Q: The target is beta-hydroxyacyl-ACP dehydratase from Verrucomicrobiota.

Target sequence: MTRKKKTAAVESGHSSPVTGQFLGLPHRPPFVFVRKLIACEPGVSAECETQFSADDPMLAGHFPGDPLVPGVILTEALAQTAGIAAASAHPEHAQPRFLLSAIRQMKFFHAVRPEKRIVLRAEKLGEVGQLLQFKVEADVDGKRVAEGELVLSKSGANHYQ

Starting minibinder sequence: SEEEEEEEILLQQFEDFELWAKLLAKQNGGNSKVKVSMKVSKEKEDGEDVYVFDVDLVIVPIN

Predicted starting complex, target first:
Amino acid sequence: MTRKKKTAAVESGHSSPVTGQFLGLPHRPPFVFVRKLIACEPGVSAECETQFSADDPMLAGHFPGDPLVPGVILTEALAQTAGIAAASAHPEHAQPRFLLSAIRQMKFFHAVRPEKRIVLRAEKLGEVGQLLQFKVEADVDGKRVAEGELVLSKSGANHYQ
Amino acid sequence: SEEEEEEEILLQQFEDFELWAKLLAKQNGGNSKVKVSMKVSKEKEDGEDVYVFDVDLVIVPIN
Repeated sequence: MTRKKKTAAVESGHSSPVTGQFLGLPHRPPFVFVRKLIACEPGVSAECETQFSADDPMLAGHFPGDPLVPGVILTEALAQTAGIAAASAHPEHAQPRFLLSAIRQMKFFHAVRPEKRIVLRAEKLGEVGQLLQFKVEADVDGKRVAEGELVLSKSGANHYQ
Repeated sequence: SEEEEEEEILLQQFEDFELWAKLLAKQNGGNSKVKVSMKVSKEKEDGEDVYVFDVDLVIVPIN
């Protein structure tokens, strides 16, 4: 008999609720871009945090001598946060796959340096058919560094692939 | 030097999103088209100019 409590971060035999809902992102090793789940309202919203080390191989070419977190990586971290919010509405064994279908009005206000704690938030705005719309935001030191809207598509069976 | 370096950083951002868009299109075995629109603008944040990088991206199923 197993005792579980607190947030979902401690539930499933793994300490992280973030898993590969986005089937192996292209060309990089499977990275978990979200390090910690701070809060989650199942099917509605999620707040996460992440951090990228200054010597992270993803930053080596971006930009040599002055590493910055690429906007595409920050966007993927926000998509994973939205995916957590969406997936949490389903039991772990019955979660659909959620694929990024659109980015709308994603704005990047400030470069993000390595080692900074990044707070990621996603809130579902609505659902039309298999499309889920999310408002997303990323903050560093209480200041907005990125915000926009993501659309995820719910697809297929929840069998792992 | 600062202006040139800043411009190179922005150009690299565009290239990163273009590459990523192509990889997203391959998620479904190449039966999706990806449209990407990117621009840079200047906005005010409490008295200072900041460059804002705007991205729109859509994955369109082909059939």

A: Every structure here is predicted, and every binding outcome is inferred from those structures rather than measured.

Q: How does the binder mutation E45Q compare with the starting design as the reference?

A: It ranks about level, so the reference stays. E45, on the binder's first strand, hydrogen-bonds to target H110, whereas glutamine only grazes target F109 and H110. That bond and the negative charge therefore seem dispensable here.

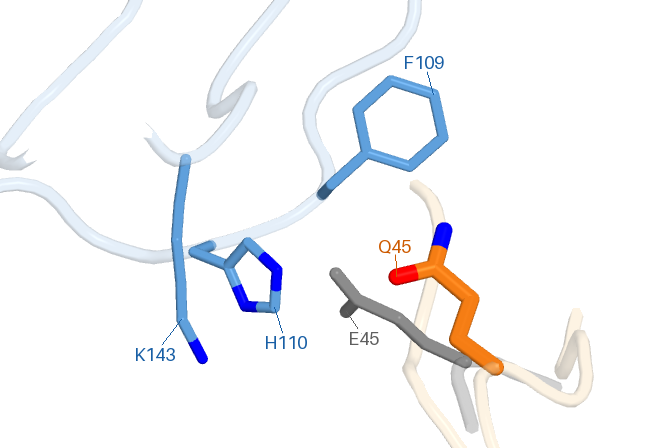
E45Q is shown with the old side chain in gray, the new one in orange, and target F109, H110 and K143 in blue. Dashes in these pictures mark polar contacts in a single prediction; the text follows the consensus of the predictions, so the two can differ.

Q: What about I9M, Q12H and L57Y together?

A: This mutant is inferior by the score and is dropped. In the reference helix, I9 rests against target F63 and L68, and Q12 brushes target H62. On the second strand, L57 meets target I103 through both packing and a backbone hydrogen bond. The mutant cannot be placed reliably, so its contacts are unknown and no single mutation can be blamed.

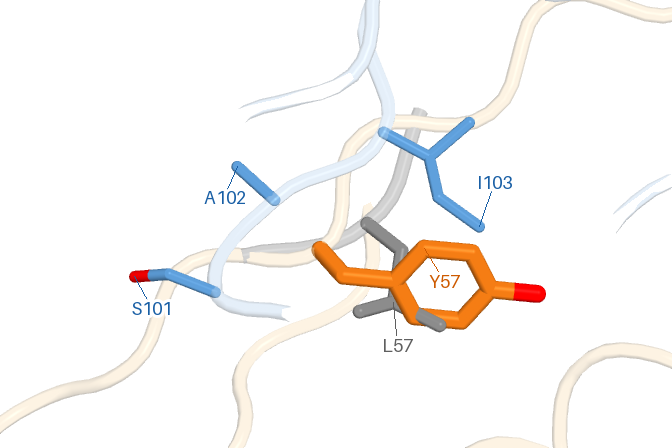
L57Y is shown near target S101, A102 and I103, with the mutant overlaid on the reference pose.

Q: How do F17Y and L23M fare?

A: The pair ranks lower and is set aside. Binder F17 sits against target G71, V72 and F108, while binder L23, further along the helix, has no consistent partner. An added hydroxyl may suit the nonpolar surroundings of F17 poorly, but the mutant's placement is uncertain and neither mutation is isolated.

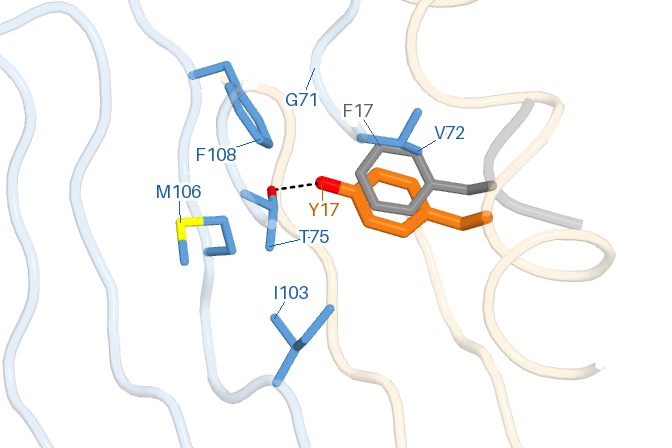
F17Y is shown among target G71, V72, T75, I103, M106 and F108.

Q: What happens with L24V and F53Y?

A: The ranking is essentially unchanged, and neither is kept. Valine loses the light touch of helix residue L24 on target L100. On the second strand, Y53 still lies against target F108, but the binder shifts and this residue's backbone bonding moves from F108 to target Q105 and M106. Binder E45 gains a salt bridge to target K107, while binder W20 loses target T75 and L100, so gains may offset losses.

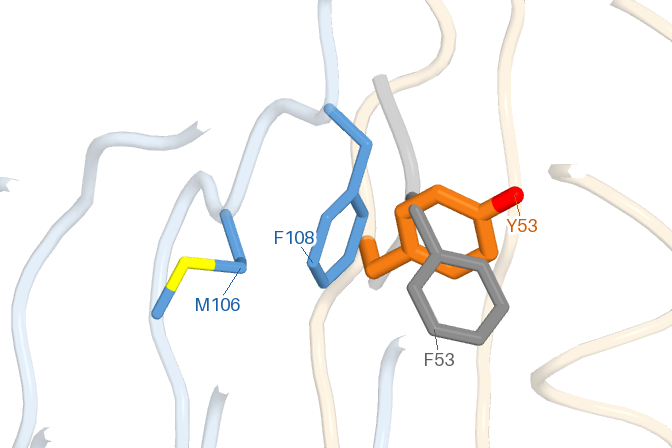
F53Y is shown beside target M106 and F108, with the old binder overlaid on the new pose.

Q: And F53Y alone?

A: It roughly ties with the reference, which stands. The ring still meets target F108, though the backbone hydrogen bond to it disappears. Binder F17 gains contact with target I103, and binder I59 stops packing against target S101. The hydroxyl brings no evident net benefit.

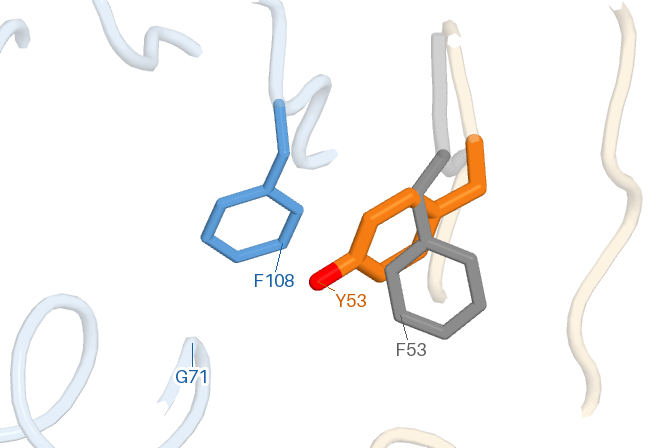
F53Y is shown with target G71 and F108.

Q: What does I9M do by itself?

A: By the score it is about equivalent, and it is not adopted. Methionine keeps this helix position against target F63 but loses target L68. Since that is tolerated, the earlier decline with I9M probably involves Q12H, L57Y or the combination.

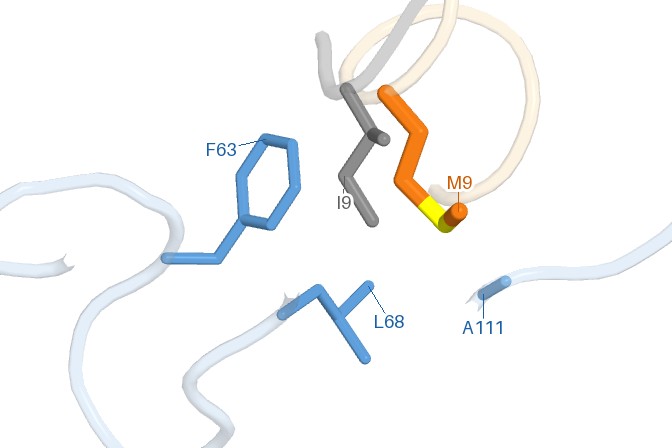
I9M is shown near target F63, L68 and A111.

Q: How about Y51M with I59Q?

A: This mutant ranks alongside the reference and does not replace it. Both sites are on the second strand. Position 51 only skims the target before and after, while Q59 gives up isoleucine's packing and backbone bond with target S101 for a faint contact with target L99. The binder shifts, losing the backbone bond from its F53 to target F108, but its F17 gains target T75 and I103, which may compensate.

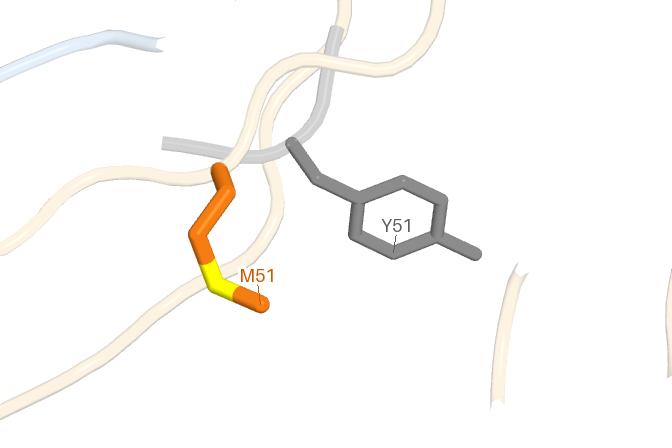
Y51M is shown with the old binder overlaid on the new pose and no target residue near enough to draw.

Q: What comes of I9V, V55D and D56Y?

A: Together they rank lower and are discarded. In the reference, I9 touches target F63 and L68, V55 pairs with the backbone of target M106, and D56 hydrogen-bonds to the backbone of target Q105. Aspartate favors strands less than valine does and might disturb this pairing, but there is no dependable pose to confirm it.

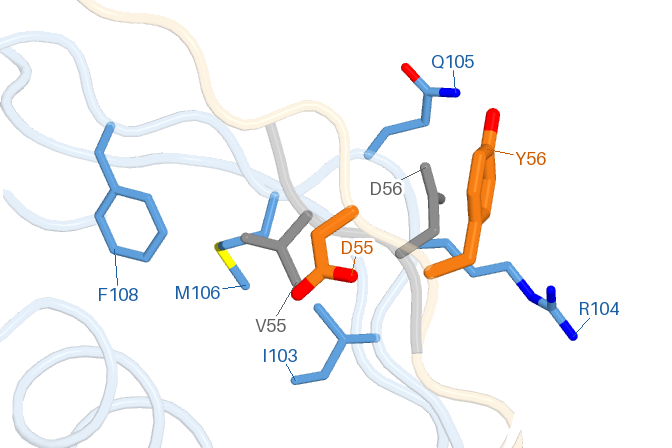
V55D and D56Y are shown by target I103, R104, Q105, M106 and F108, with the mutant overlaid on the reference pose.

Q: Where do F17I and Q27H land?

A: They are inferior by the score, so the reference holds. Helix residue Q27 only brushes target L99, whereas F17 fits against target G71, V72 and F108. A branched isoleucine may fill that space less well than a flat ring, though the pose is unresolved and Q27H could contribute.

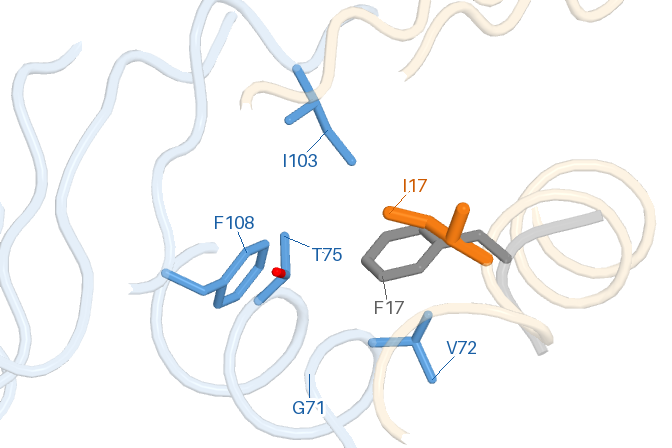
F17I is shown among target G71, V72, T75, I103 and F108.

Q: What is the result of D54I?

A: It ranks far higher and becomes the reference. On the second strand, D54 lies against target K107; isoleucine reaches both K107 and target Q105. Neighboring binder D56 also gains packing and a further hydrogen bond with Q105. Isoleucine plausibly steadies the strand while covering the nonpolar stems of these long target side chains.

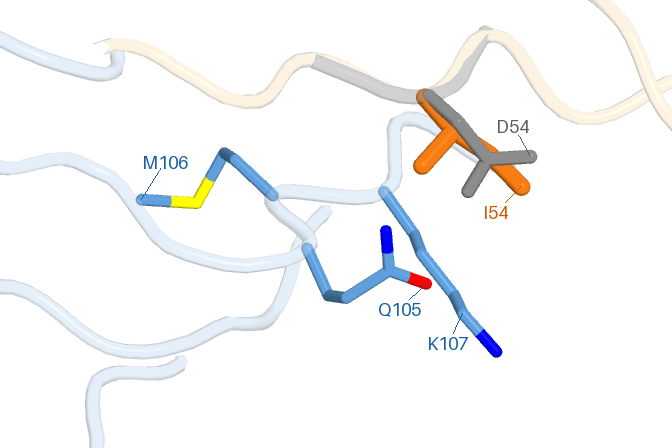
D54I is shown beside target Q105, M106 and K107.

Q: On that background, what about Q13N, W20Y and N28H?

A: The mutant is superior by the score, and all three helix mutations carry forward. The shorter N13 loses a hydrogen bond to the backbone of target G71. Y20 keeps tryptophan's contacts with target V72, T75, L100 and I103, trades target L23 for F22, and adds a hydrogen bond to target E76. Where N28 has no lasting contact, H28 meets target L99 and S101 and bonds to the backbone of L100. Both new rings combine packing with a polar bond, which may explain the gain, but the credit cannot be divided.

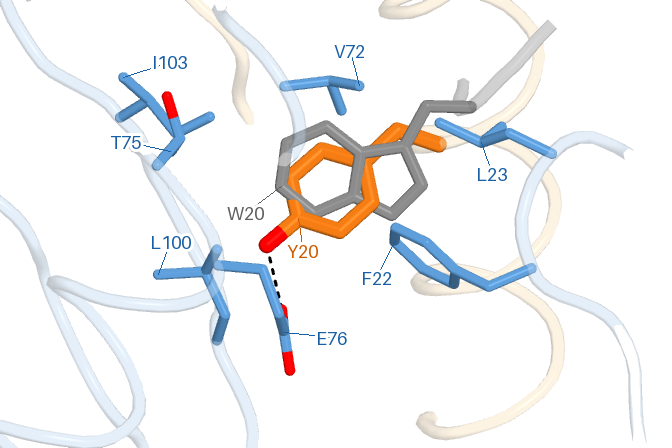
W20Y is shown among target F22, L23, V72, T75, E76, L100 and I103.

Q: How do Q27R, E43Q and L57S compare?

A: They rank far lower and are not retained. R27 exchanges packing against target L99 for a salt bridge to target E76. On the first strand, Q43 loses glutamate's salt bridge to target K107, and on the second, S57 loses the backbone bond and most contact with target I103. The new charge pair apparently cannot make up for these losses.

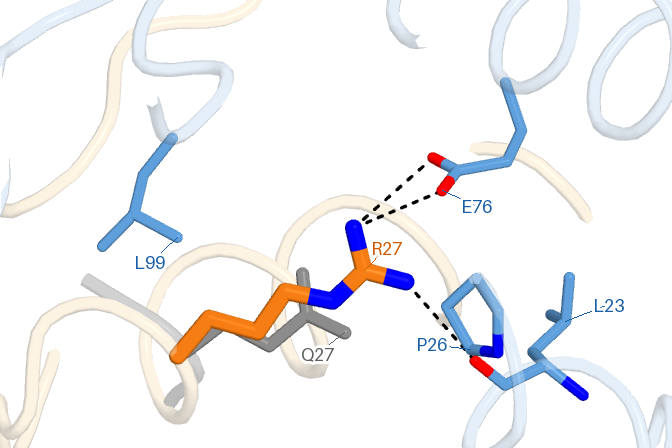
Q27R is shown near target L23, P26, E76 and L99, with the old binder overlaid on the new pose.

Q: What about V52D, F53W and D56F?

A: This mutant is far inferior by the score and is dropped. In the reference, these second-strand residues engage target F109, F108 and Q105, respectively. The mutations put charge at a nonpolar contact, enlarge a ring and remove a hydrogen-bonding side chain. Any of these could hurt, and no trustworthy pose emerges to separate them.

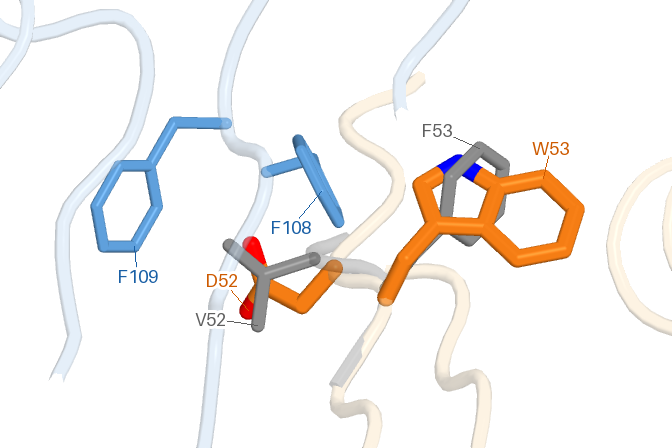
F53W and V52D are shown with target F108 and F109.

Q: And E45K with L57D?

A: The pair ranks far lower, leaving the reference in place. K45 leans on target F109 instead of bonding to target H110. D57 leaves target I103 for a salt bridge with target R104. Binder V58 takes over the backbone pairing with I103, and binder I59 loses its bond to target S101, suggesting that the strand slips out of register.

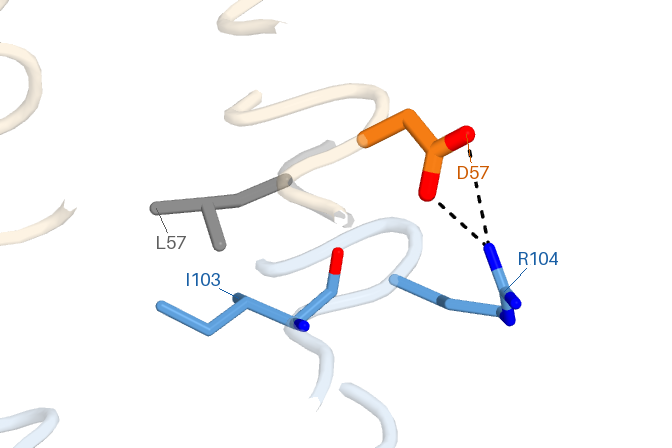
L57D is shown beside target I103 and R104.

Q: What does Y20L do?

A: It is inferior by the score, so tyrosine stays. Leucine retains only target V72 from tyrosine's broad patch and cannot hydrogen-bond to target E76. Nearby helix contacts with target F22 and L23 also vanish. This site seems to favor a large ring with a polar tip.

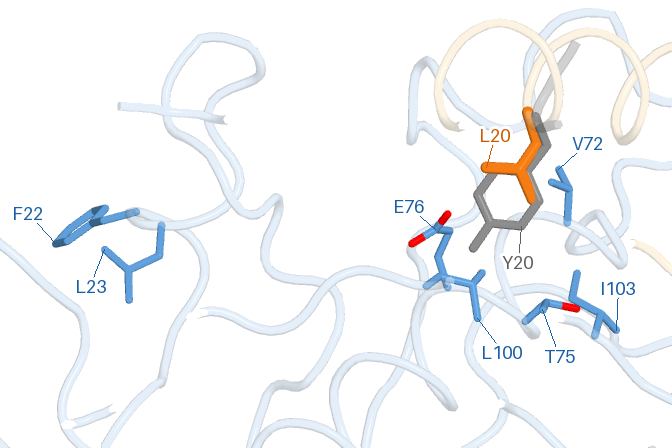
Y20L is shown among target F22, L23, V72, T75, E76, L100 and I103.

Q: How does L57S fare alone?

A: It ranks lower, and leucine is kept. Serine preserves both the backbone bond and the contact with target I103, and the binder helix even gains contacts with target P17 and L23, so the contacts do not explain the decline. Burying less nonpolar surface is one possible cause.

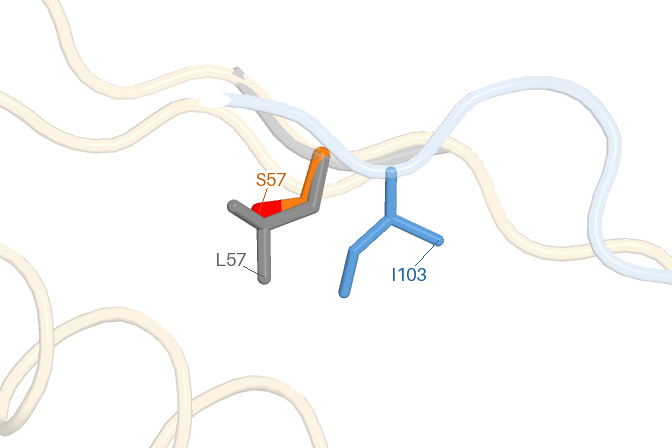
L57S is shown next to target I103.

Q: What happens with L23M and F53L?

A: This mutant ranks higher and becomes the reference. Binder residue 23, in the helix, switches from target F22 to target L23. L53 keeps the packing and backbone bond with target F108, and binder V50 gains contact with target H110. Position 53 evidently needs no aromatic ring, though either mutation could supply the gain.

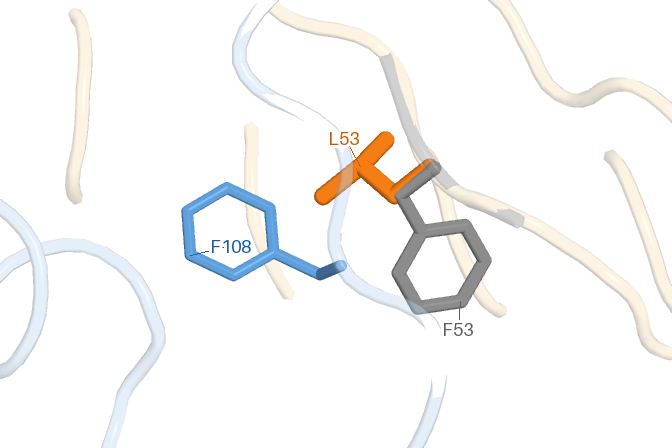
F53L is shown against target F108.

Q: What about E5R?

A: Its rank is about the same, so it is not carried forward. E5, early in the helix, has no stable partner, while arginine forms a salt bridge with target D66. Binder E8 and I9 gain contact with target F63, and binder Q12 with target H62. Extra contacts alone do not guarantee stronger predicted binding.

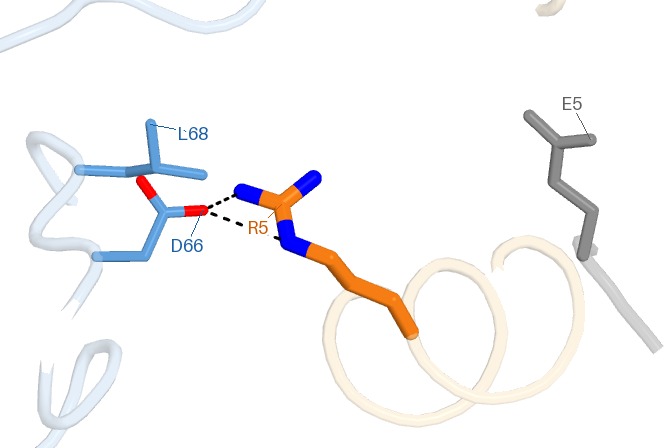
E5R is shown near target D66 and L68, with the old binder overlaid on the new pose.

Q: Which design is best overall?

A: The one carrying Q13N, W20Y, L23M, N28H, F53L and D54I ranks far higher than the start, and its interface is predicted with confidence.

Final sequence: SEEEEEEEILLQNFEDFELYAKMLAKQHGGNSKVKVSMKVSKEKEDGEDVYVLIVDLVIVPIN

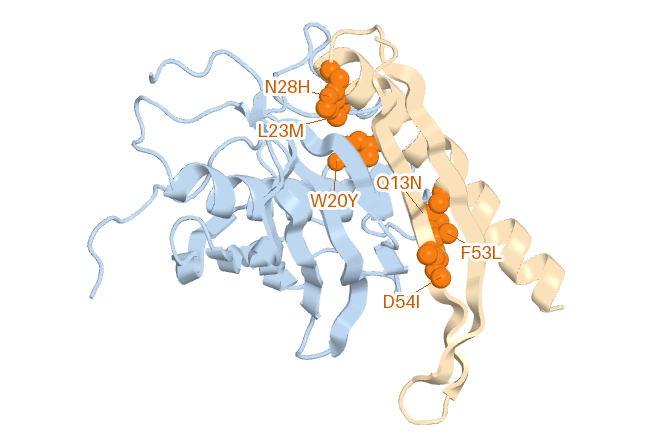
The final complex is shown with the target in pale blue, the binder in pale orange, and side chains that differ from the start as orange spheres.

Q: What does this target want from a binder?

A: The predictions favor a strand paired with the target's backbone and a helix packed beside it. Binder L53, V55, L57 and I59 make backbone bonds along the target stretch from S101 to F108, and all are aliphatic. The clearest single gain is isoleucine at binder position 54, lying across target Q105 and K107. Binder V52 covers target F109, while binder D56 bonds to target Q105 and binder E43 pairs with target K107.

On the helix, the favored design has phenylalanine at 17 against target G71, V72 and F108, and tyrosine at 20 to cover nonpolar surface while bonding to target E76. Binder D16 bonds to target H62. Binder M23 and H28 extend the interface to target L23 and L100, respectively, although their individual value is not isolated.

The predictions disfavor serine at binder position 57 and leucine at 20. Less certainly, because the evidence comes from combined mutations, they argue against replacing F17 or placing aspartate at 52, 55 or 57. No mutant with a new salt bridge from a mutated residue ranks higher, so preserving strand pairing and nonpolar packing appears to matter more than adding charge pairs.